Researcher: The target is phosphopantetheine adenylyltransferase from Chloroflexota: MTVAMYPGRFDPATNGHLDIVTRAAAVFDQVIVAVAASSSSLFTTEERTDLFREAVKHLDNVSVITFSGLTVDAARAHGANALVRGLRAVTDFHVEFDMALMNRKMAGDIESVFMMTAAEHLFISATRIRELAGFGRDVKDLVPLAVNEALLKKFADRH

The starting design is an 86-residue minibinder: MEELREGMFVLSLIIERVHLKYGLEGARKIIVIIETEEQLQILIDEVREAYGDDEEKVKRYINFLRGMYKASKEIIKALKEAKAAR

The two are predicted to dock like this:
């Protein structure tokens, strides 16, 4: 049984993140989205977890959890045998590649699997999404529906 | 237990084949799923941008990415076959 963990901050989840989860769900028996706990995010850890859970509810082999600490420790604790990392054109590939080597040294039984999103999602980042939404732009084409609604609510009192 | 071991065994076999076929040091347990030539080219461009004038590192990483592109269909097929058998 192959179990993949997809860790990230997801503040918020984007259509690029969803594309990666969808691709992973097609090839692994189970996918665990692992939302990193953080106090410095736009959305609370619970909000980010609930939003991602809503966005992937149509995938019957995907679950969403929270974690803190090292990703390899979370993967081991949840029985994952692969760590999935997304690659984008603006992502520092060498940083992700070097981190995969470090995780390999620390947890030899967990494989690092890098997956590419589709071309139309390559330039979507949560940072850019937060910037656009903060300026009052509707990002409905770049994020899941529930995420767009949550962004609109979060910034509704700015003006 | 046996289901987790079976999945790990399939993945390990594919990685070992890629390692032996393309001689990729330091990447033995790392998989990069590259499904299209567009994706491959984007990653090649990223490697060139990141490592600049280190021609030996650039050549080494591009060879790795090309190897992963060729192996990706085999990896995806093996994972899907193992999943469907359950």
């Amino acid at each position: 049984m192959t179990v993949a963990m997809y860790p990230g901050r997801f503040d918020p989840a984007t259509n690029g993140h969803l594309d990666i989860v969808t691709r992973a769900a097609a090839v692994f028996d189970q996918v665990i989205v692992a939302v990193a706990a953080s106090s410095s995010s736009l959305f609370t850890t619970e909000e980010r977890t609930d939003l991602f859970r809503e966005a992937v509810k149509h995938l019957d082999n995907v679950s969403v959890i929270t974690f803190s600490g090292l990703t390899v420790d979370a993967a081991r604790a949840h029985g994952a045998n692969a760590l999935v990392r997304g690659l984008r054109a603006v992502t520092d590939f060498h940083v992700e590649f070097d981190m995969a080597l470090m995780n390999r040294k620390m947890a030899g039984d967990i494989e690092s699997v890098f997956m590419m999103t589709a071309a139309e999602h390559l330039f979507i980042s949560a940072t850019r999404i937060r910037e656009l939404a903060g300026f009052g732009r509707d990002v409905k084409d770049l994020v899941p529906l529930a995420v767009n609604e949550a962004l609109l609510k979060k910034f509704a009192d700015r003006h | 237990m046996e289901e987790l071991r079976e999945g790990m065994f399939v993945l390990s076999l594919i990685i070992e084949r890629v390692h032996l076929k393309y001689g990729l040091e330091g990447a033995r347990k790392i998989i990069v799923i590259i499904e299209t030539e567009e994706q491959l080219q984007i990653l090649i461009d990223e490697v060139r941008e990141a490592y600049g004038d280190d021609e030996e590192k650039v050549k080494r990483y591009i060879n790795f990415l090309r190897g992963m592109y060729k192996a990706s269909k085999e990896i995806i097929k093996a994972l899907k076959e193992a999943k469907a058998a359950r």

How does it sit?

Modeller: None of these binders has been made or assayed, so all structures and outcomes are predictions. Binder residues 31 and 33 pair their backbone with the target strand at Ser112 and Phe114. The binder's second helix covers target Phe93 and Met116, its first meets target Glu111, and its third reaches target Val27.

Researcher: Would Lys83Tyr with Arg86His bind less well than this parent sequence?

Modeller: Yes, it is predicted to bind less well. Binder Lys83 hydrogen-bonds to the backbone of target Ala25 and Phe28, and Arg86 forms a salt bridge with target Asp29. The mutant cannot be placed reliably, so its contacts are unknown.

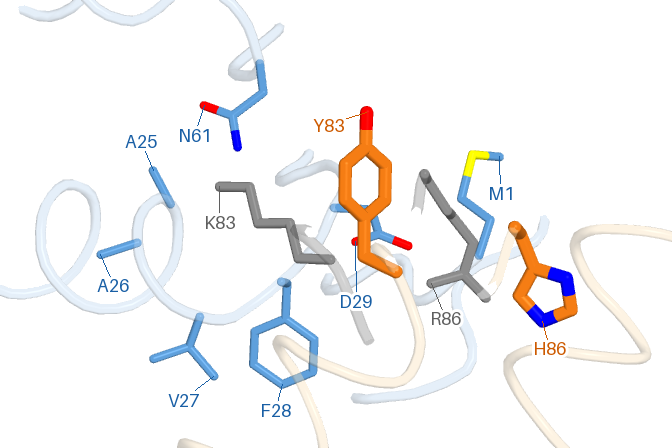
Lys83Tyr and Arg86His, with old side chains gray, new ones orange, and target residues including Ala25, Phe28 and Asp29 blue. Dashes in these pictures mark polar contacts in a single prediction; the text counts only contacts that most of the models share.

Researcher: What does Glu46Gln do to binding strength?

Modeller: Predicted strength rises greatly, and the edit is kept. In the second helix, glutamate rests against target Phe93, whereas glutamine touches target Ala89 and Val90 and hydrogen-bonds to the backbone of Arg88 and Val90. Its amide can donate to backbone carbonyls, as a carboxylate cannot, which probably explains the gain.

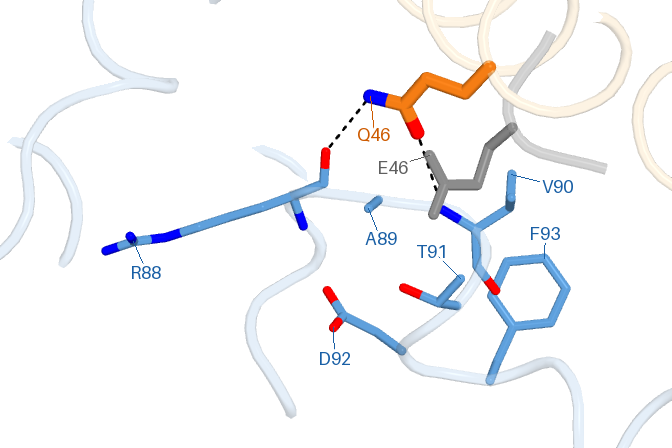
Glu46Gln beside target Arg88, Val90 and Phe93.

Researcher: Would Val10Glu make binding worse or better?

Modeller: Neither, by prediction, so the parent sequence stays. This first-helix valine has no lasting target contact, and glutamate only grazes target Met1 and Thr2.

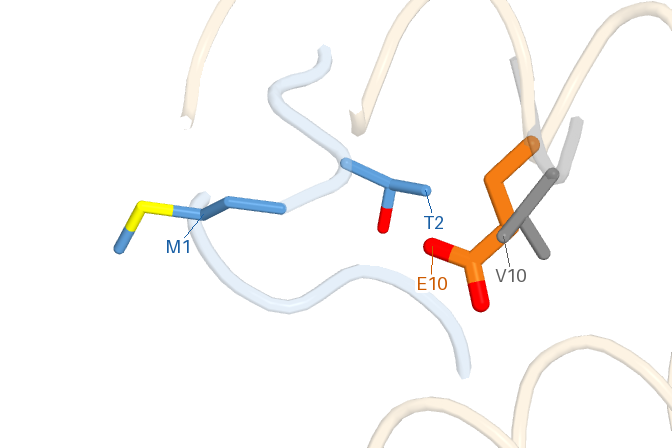
Val10Glu near target Met1 and Thr2.

Researcher: Would Lys29Gly with Val32Ile weaken binding?

Modeller: No, modelled binding is about the same, and neither is kept. Glycine gives up the loop's salt bridge to target Glu111, while isoleucine on the strand adds target Phe97 to Phe93 and Phe114. The effects may be small or may cancel.

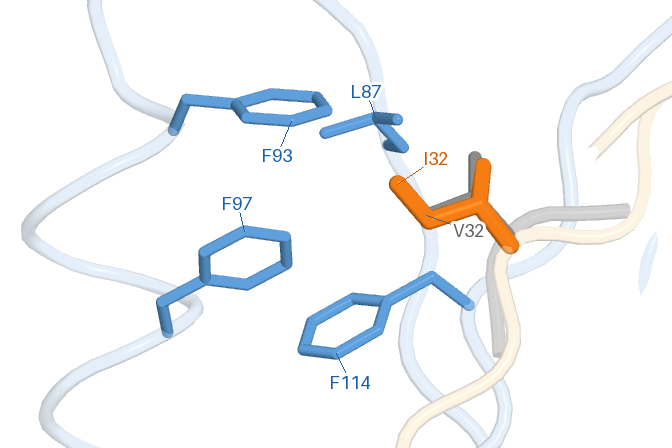
Val32Ile among target Phe93, Phe97 and Phe114.

Researcher: How do Phe9Ser and Ile31Ser together affect binding?

Modeller: Computed binding strengthens, and both join the parent sequence. Loop residue 9, previously without a stable partner, now touches target Asn81. Ser31 keeps the strand pairing but releases target Val113, which binder Ile33 picks up. Smaller side chains may let the binder settle closer, though neither edit can be credited alone.

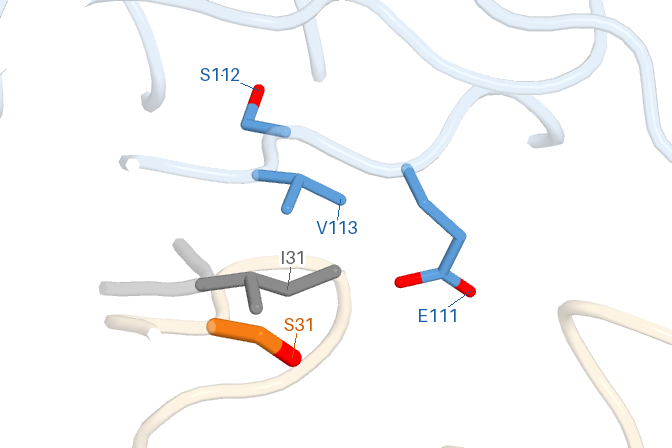
Ile31Ser beside target Ser112 and Val113.

Researcher: Is a Val47Trp mutant worse or better?

Modeller: Neither, as modelled, so valine stays. This second-helix position trades target Val90 for Phe93, and binder Ile42 loses target Leu122. The extra bulk seems only to redistribute packing.

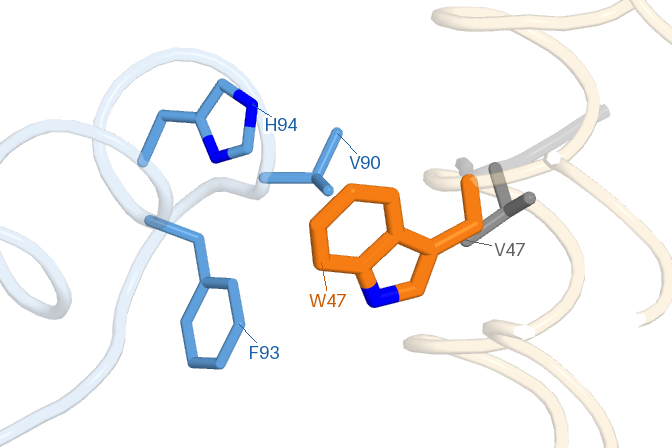
Val47Trp near target Val90 and Phe93.

Researcher: Would Ile33Leu bind less well?

Modeller: No, it is expected to bind about as well, and is not kept. Just past the binder's strand, either isomer lies against target Val113 and Met115 and preserves the backbone bond to Phe114.

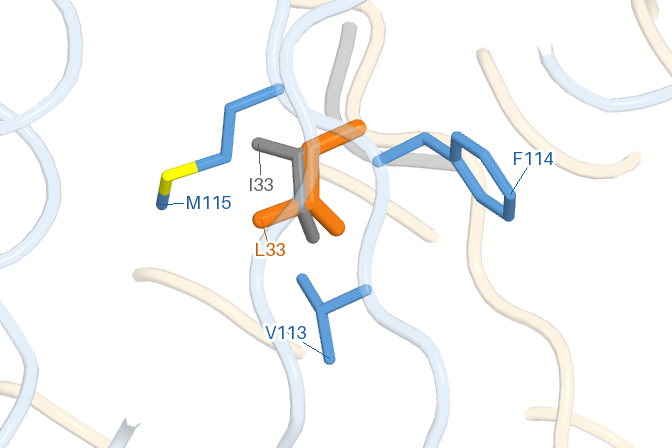
Ile33Leu with target Val113, Phe114 and Met115.

Researcher: What is the impact of Leu11Phe with Arg28Glu?

Modeller: Predicted strength is essentially unaffected, so the parent sequence stands. In the first helix, phenylalanine retains leucine's contacts with target Phe28, Asn81, Ala82 and Glu111, adding Val113. Loop residue 28 merely brushes the target, at Arg104 before and Glu111 after.

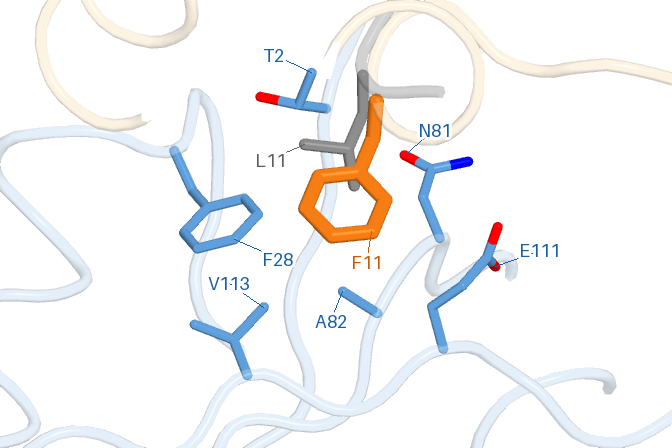
Leu11Phe among target Phe28, Ala82 and Val113.

Researcher: Would Leu11Lys be worse or better?

Modeller: Far worse, in the prediction, so leucine stays. Lysine leaves the patch around target Phe28 and Ala82 to hydrogen-bond with Thr2 and form a salt bridge with Asp29. These polar contacts apparently cannot replace hydrophobic packing.

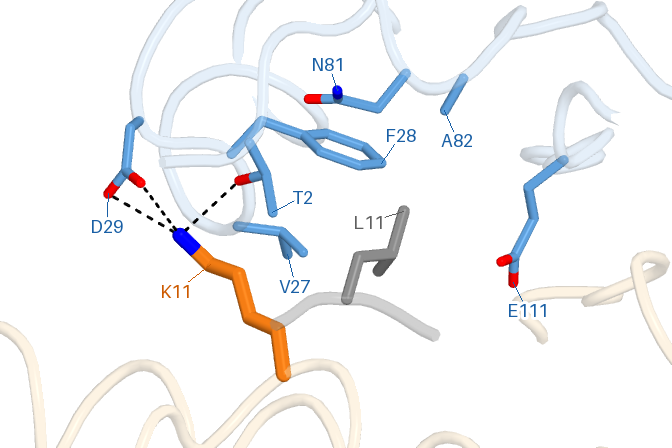
Leu11Lys with target Thr2, Phe28 and Asp29.

Researcher: Would Leu65Tyr bind less well than the parent sequence?

Modeller: No, it is predicted to bind far better, and it carries forward. Leucine in the third helix makes no consistent target contact. Tyrosine reaches target Val90, Phe93 and His94 and hydrogen-bonds to that histidine. A long aromatic side chain with a polar tip plausibly suits this mixed surface.

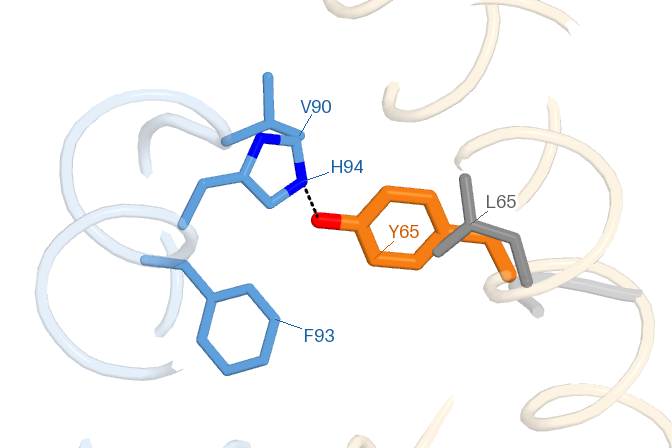
Leu65Tyr beside target Val90, Phe93 and His94.

Researcher: How does Ile76Met affect binding?

Modeller: Computed strength hardly moves, and isoleucine remains. Both hydrophobic side chains meet target Val27 from the third helix.

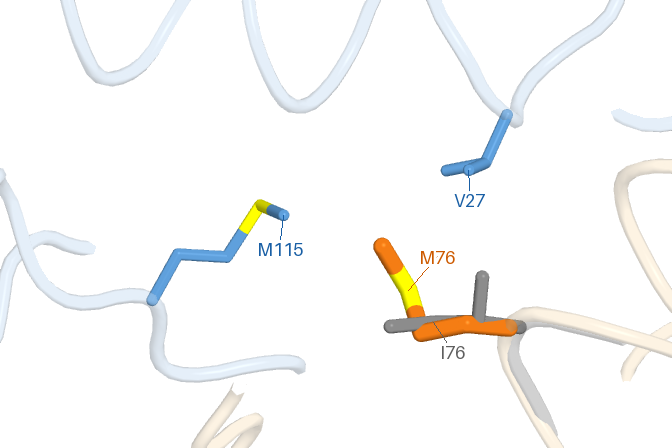
Ile76Met near target Val27 and Met115.

Researcher: Would Tyr65Asp make the binder worse or better?

Modeller: Worse, as modelled, so tyrosine stays. Aspartate still hydrogen-bonds to target His94 but loses the packing against Val90, Phe93 and His94. That suggests the ring matters beyond the hydrogen bond.

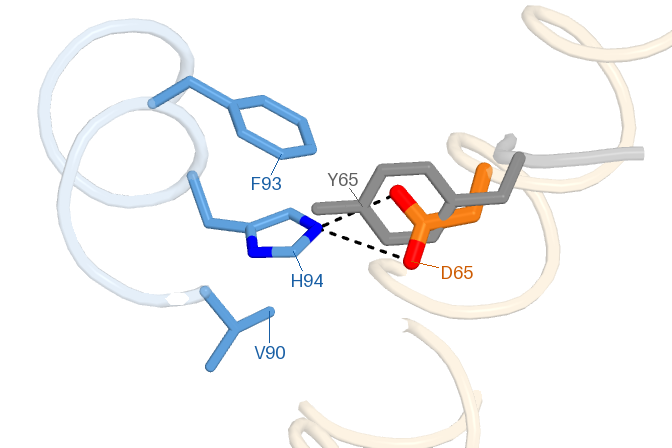
Tyr65Asp with target Val90, Phe93 and His94.

Researcher: With binder Tyr65 present, would Ile33Leu weaken binding?

Modeller: No, predicted binding is again similar, and isoleucine is retained. Contacts with target Val113, Phe114 and Met115 are unchanged.

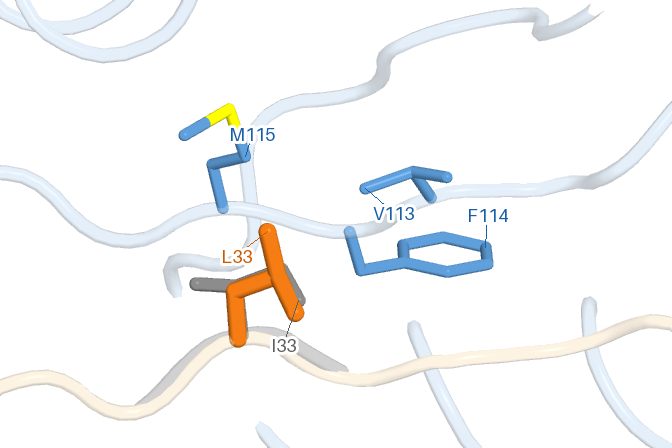
Ile33Leu alongside target Val113, Phe114 and Met115.

Researcher: What do Ser31Asn and Tyr61Phe do together?

Modeller: Expected binding strength decreases, and both are dropped. Residue 31 still pairs with the target strand, and residue 61 in the third helix still touches target His94, so their own contacts don't explain it. Nearby, binder Ile33 loses target Val113, but neither edit can be singled out.

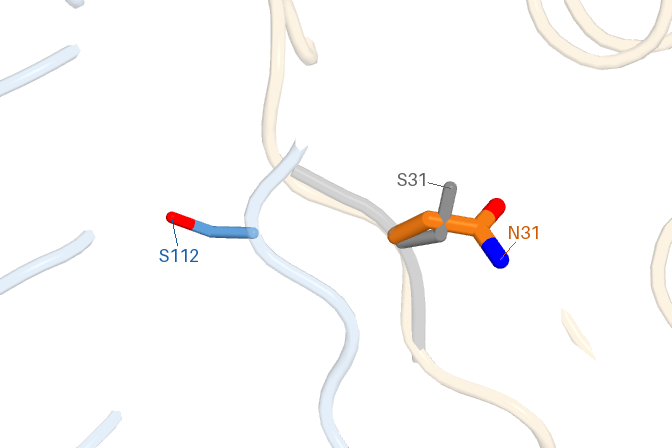
Ser31Asn beside target Ser112.

Researcher: Is a mutant with Ser31Ile and Gln46Trp worse or better?

Modeller: Far worse by prediction, and neither is kept. Ile31 regains target Val113. Tryptophan spreads across target Arg88, Ala89, Val90, Met116 and Leu122 but lacks glutamine's hydrogen bonds to the backbone. Losing those may hurt, although the edits' effects cannot be separated.

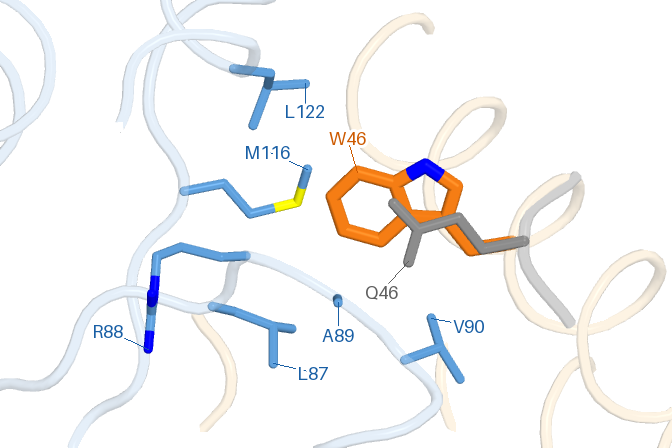
Gln46Trp among target Arg88, Val90, Met116 and Leu122.

Researcher: Would Lys29Ser with Ile33Leu bind less well?

Modeller: No, about as well in the model, leaving the parent sequence unchanged. Ser29 loses the salt bridge to target Glu111 but keeps its backbone bond to target Ser112, and Leu33 matches isoleucine's contacts. That salt bridge looks dispensable.

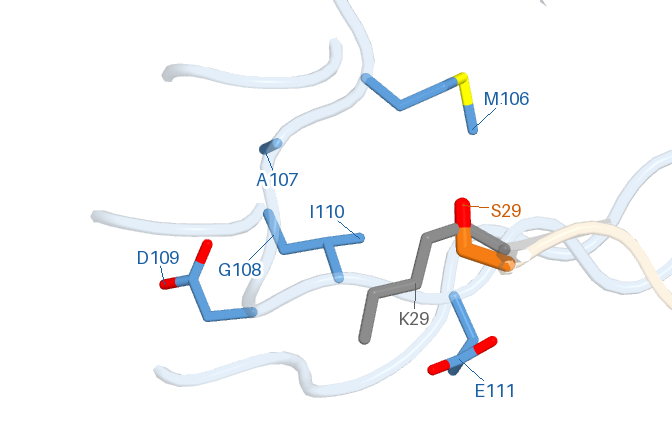
Lys29Ser near target Gly108 and Glu111.

Researcher: Which design ranks highest overall?

Modeller: The one carrying Phe9Ser, Ile31Ser, Glu46Gln and Leu65Tyr, predicted to bind far better than the start: MEELREGMSVLSLIIERVHLKYGLEGARKISVIIETEEQLQILIDQVREAYGDDEEKVKRYINFYRGMYKASKEIIKALKEAKAAR

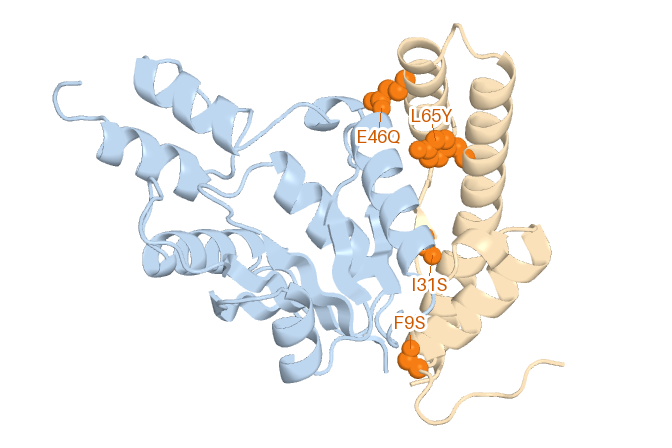
The whole complex, with the target pale blue, the binder pale orange, and side chains that differ from the start as orange spheres.

Researcher: What does this target want from a binder?

Modeller: The predictions favor backbone pairing with target Ser112 and Phe114, supported by well-matched side chains. Binder position 46 does best with glutamine, whose amide bonds to the target backbone around Val90. Position 65 favors tyrosine against target Val90, Phe93 and His94. Position 11 needs a hydrophobe, leucine or phenylalanine, near target Phe28. Serines at binder 9 and 31 are favored as a pair, as are Lys83 and Arg86 near target Asp29.

The predictions argue against lysine at binder 11, aspartate at 65 and glutamate at 46, and less certainly against bulk at 31 or 46. Binder positions 10, 29, 33, 47 and 76 tolerate the edits tried without any clear predicted gain.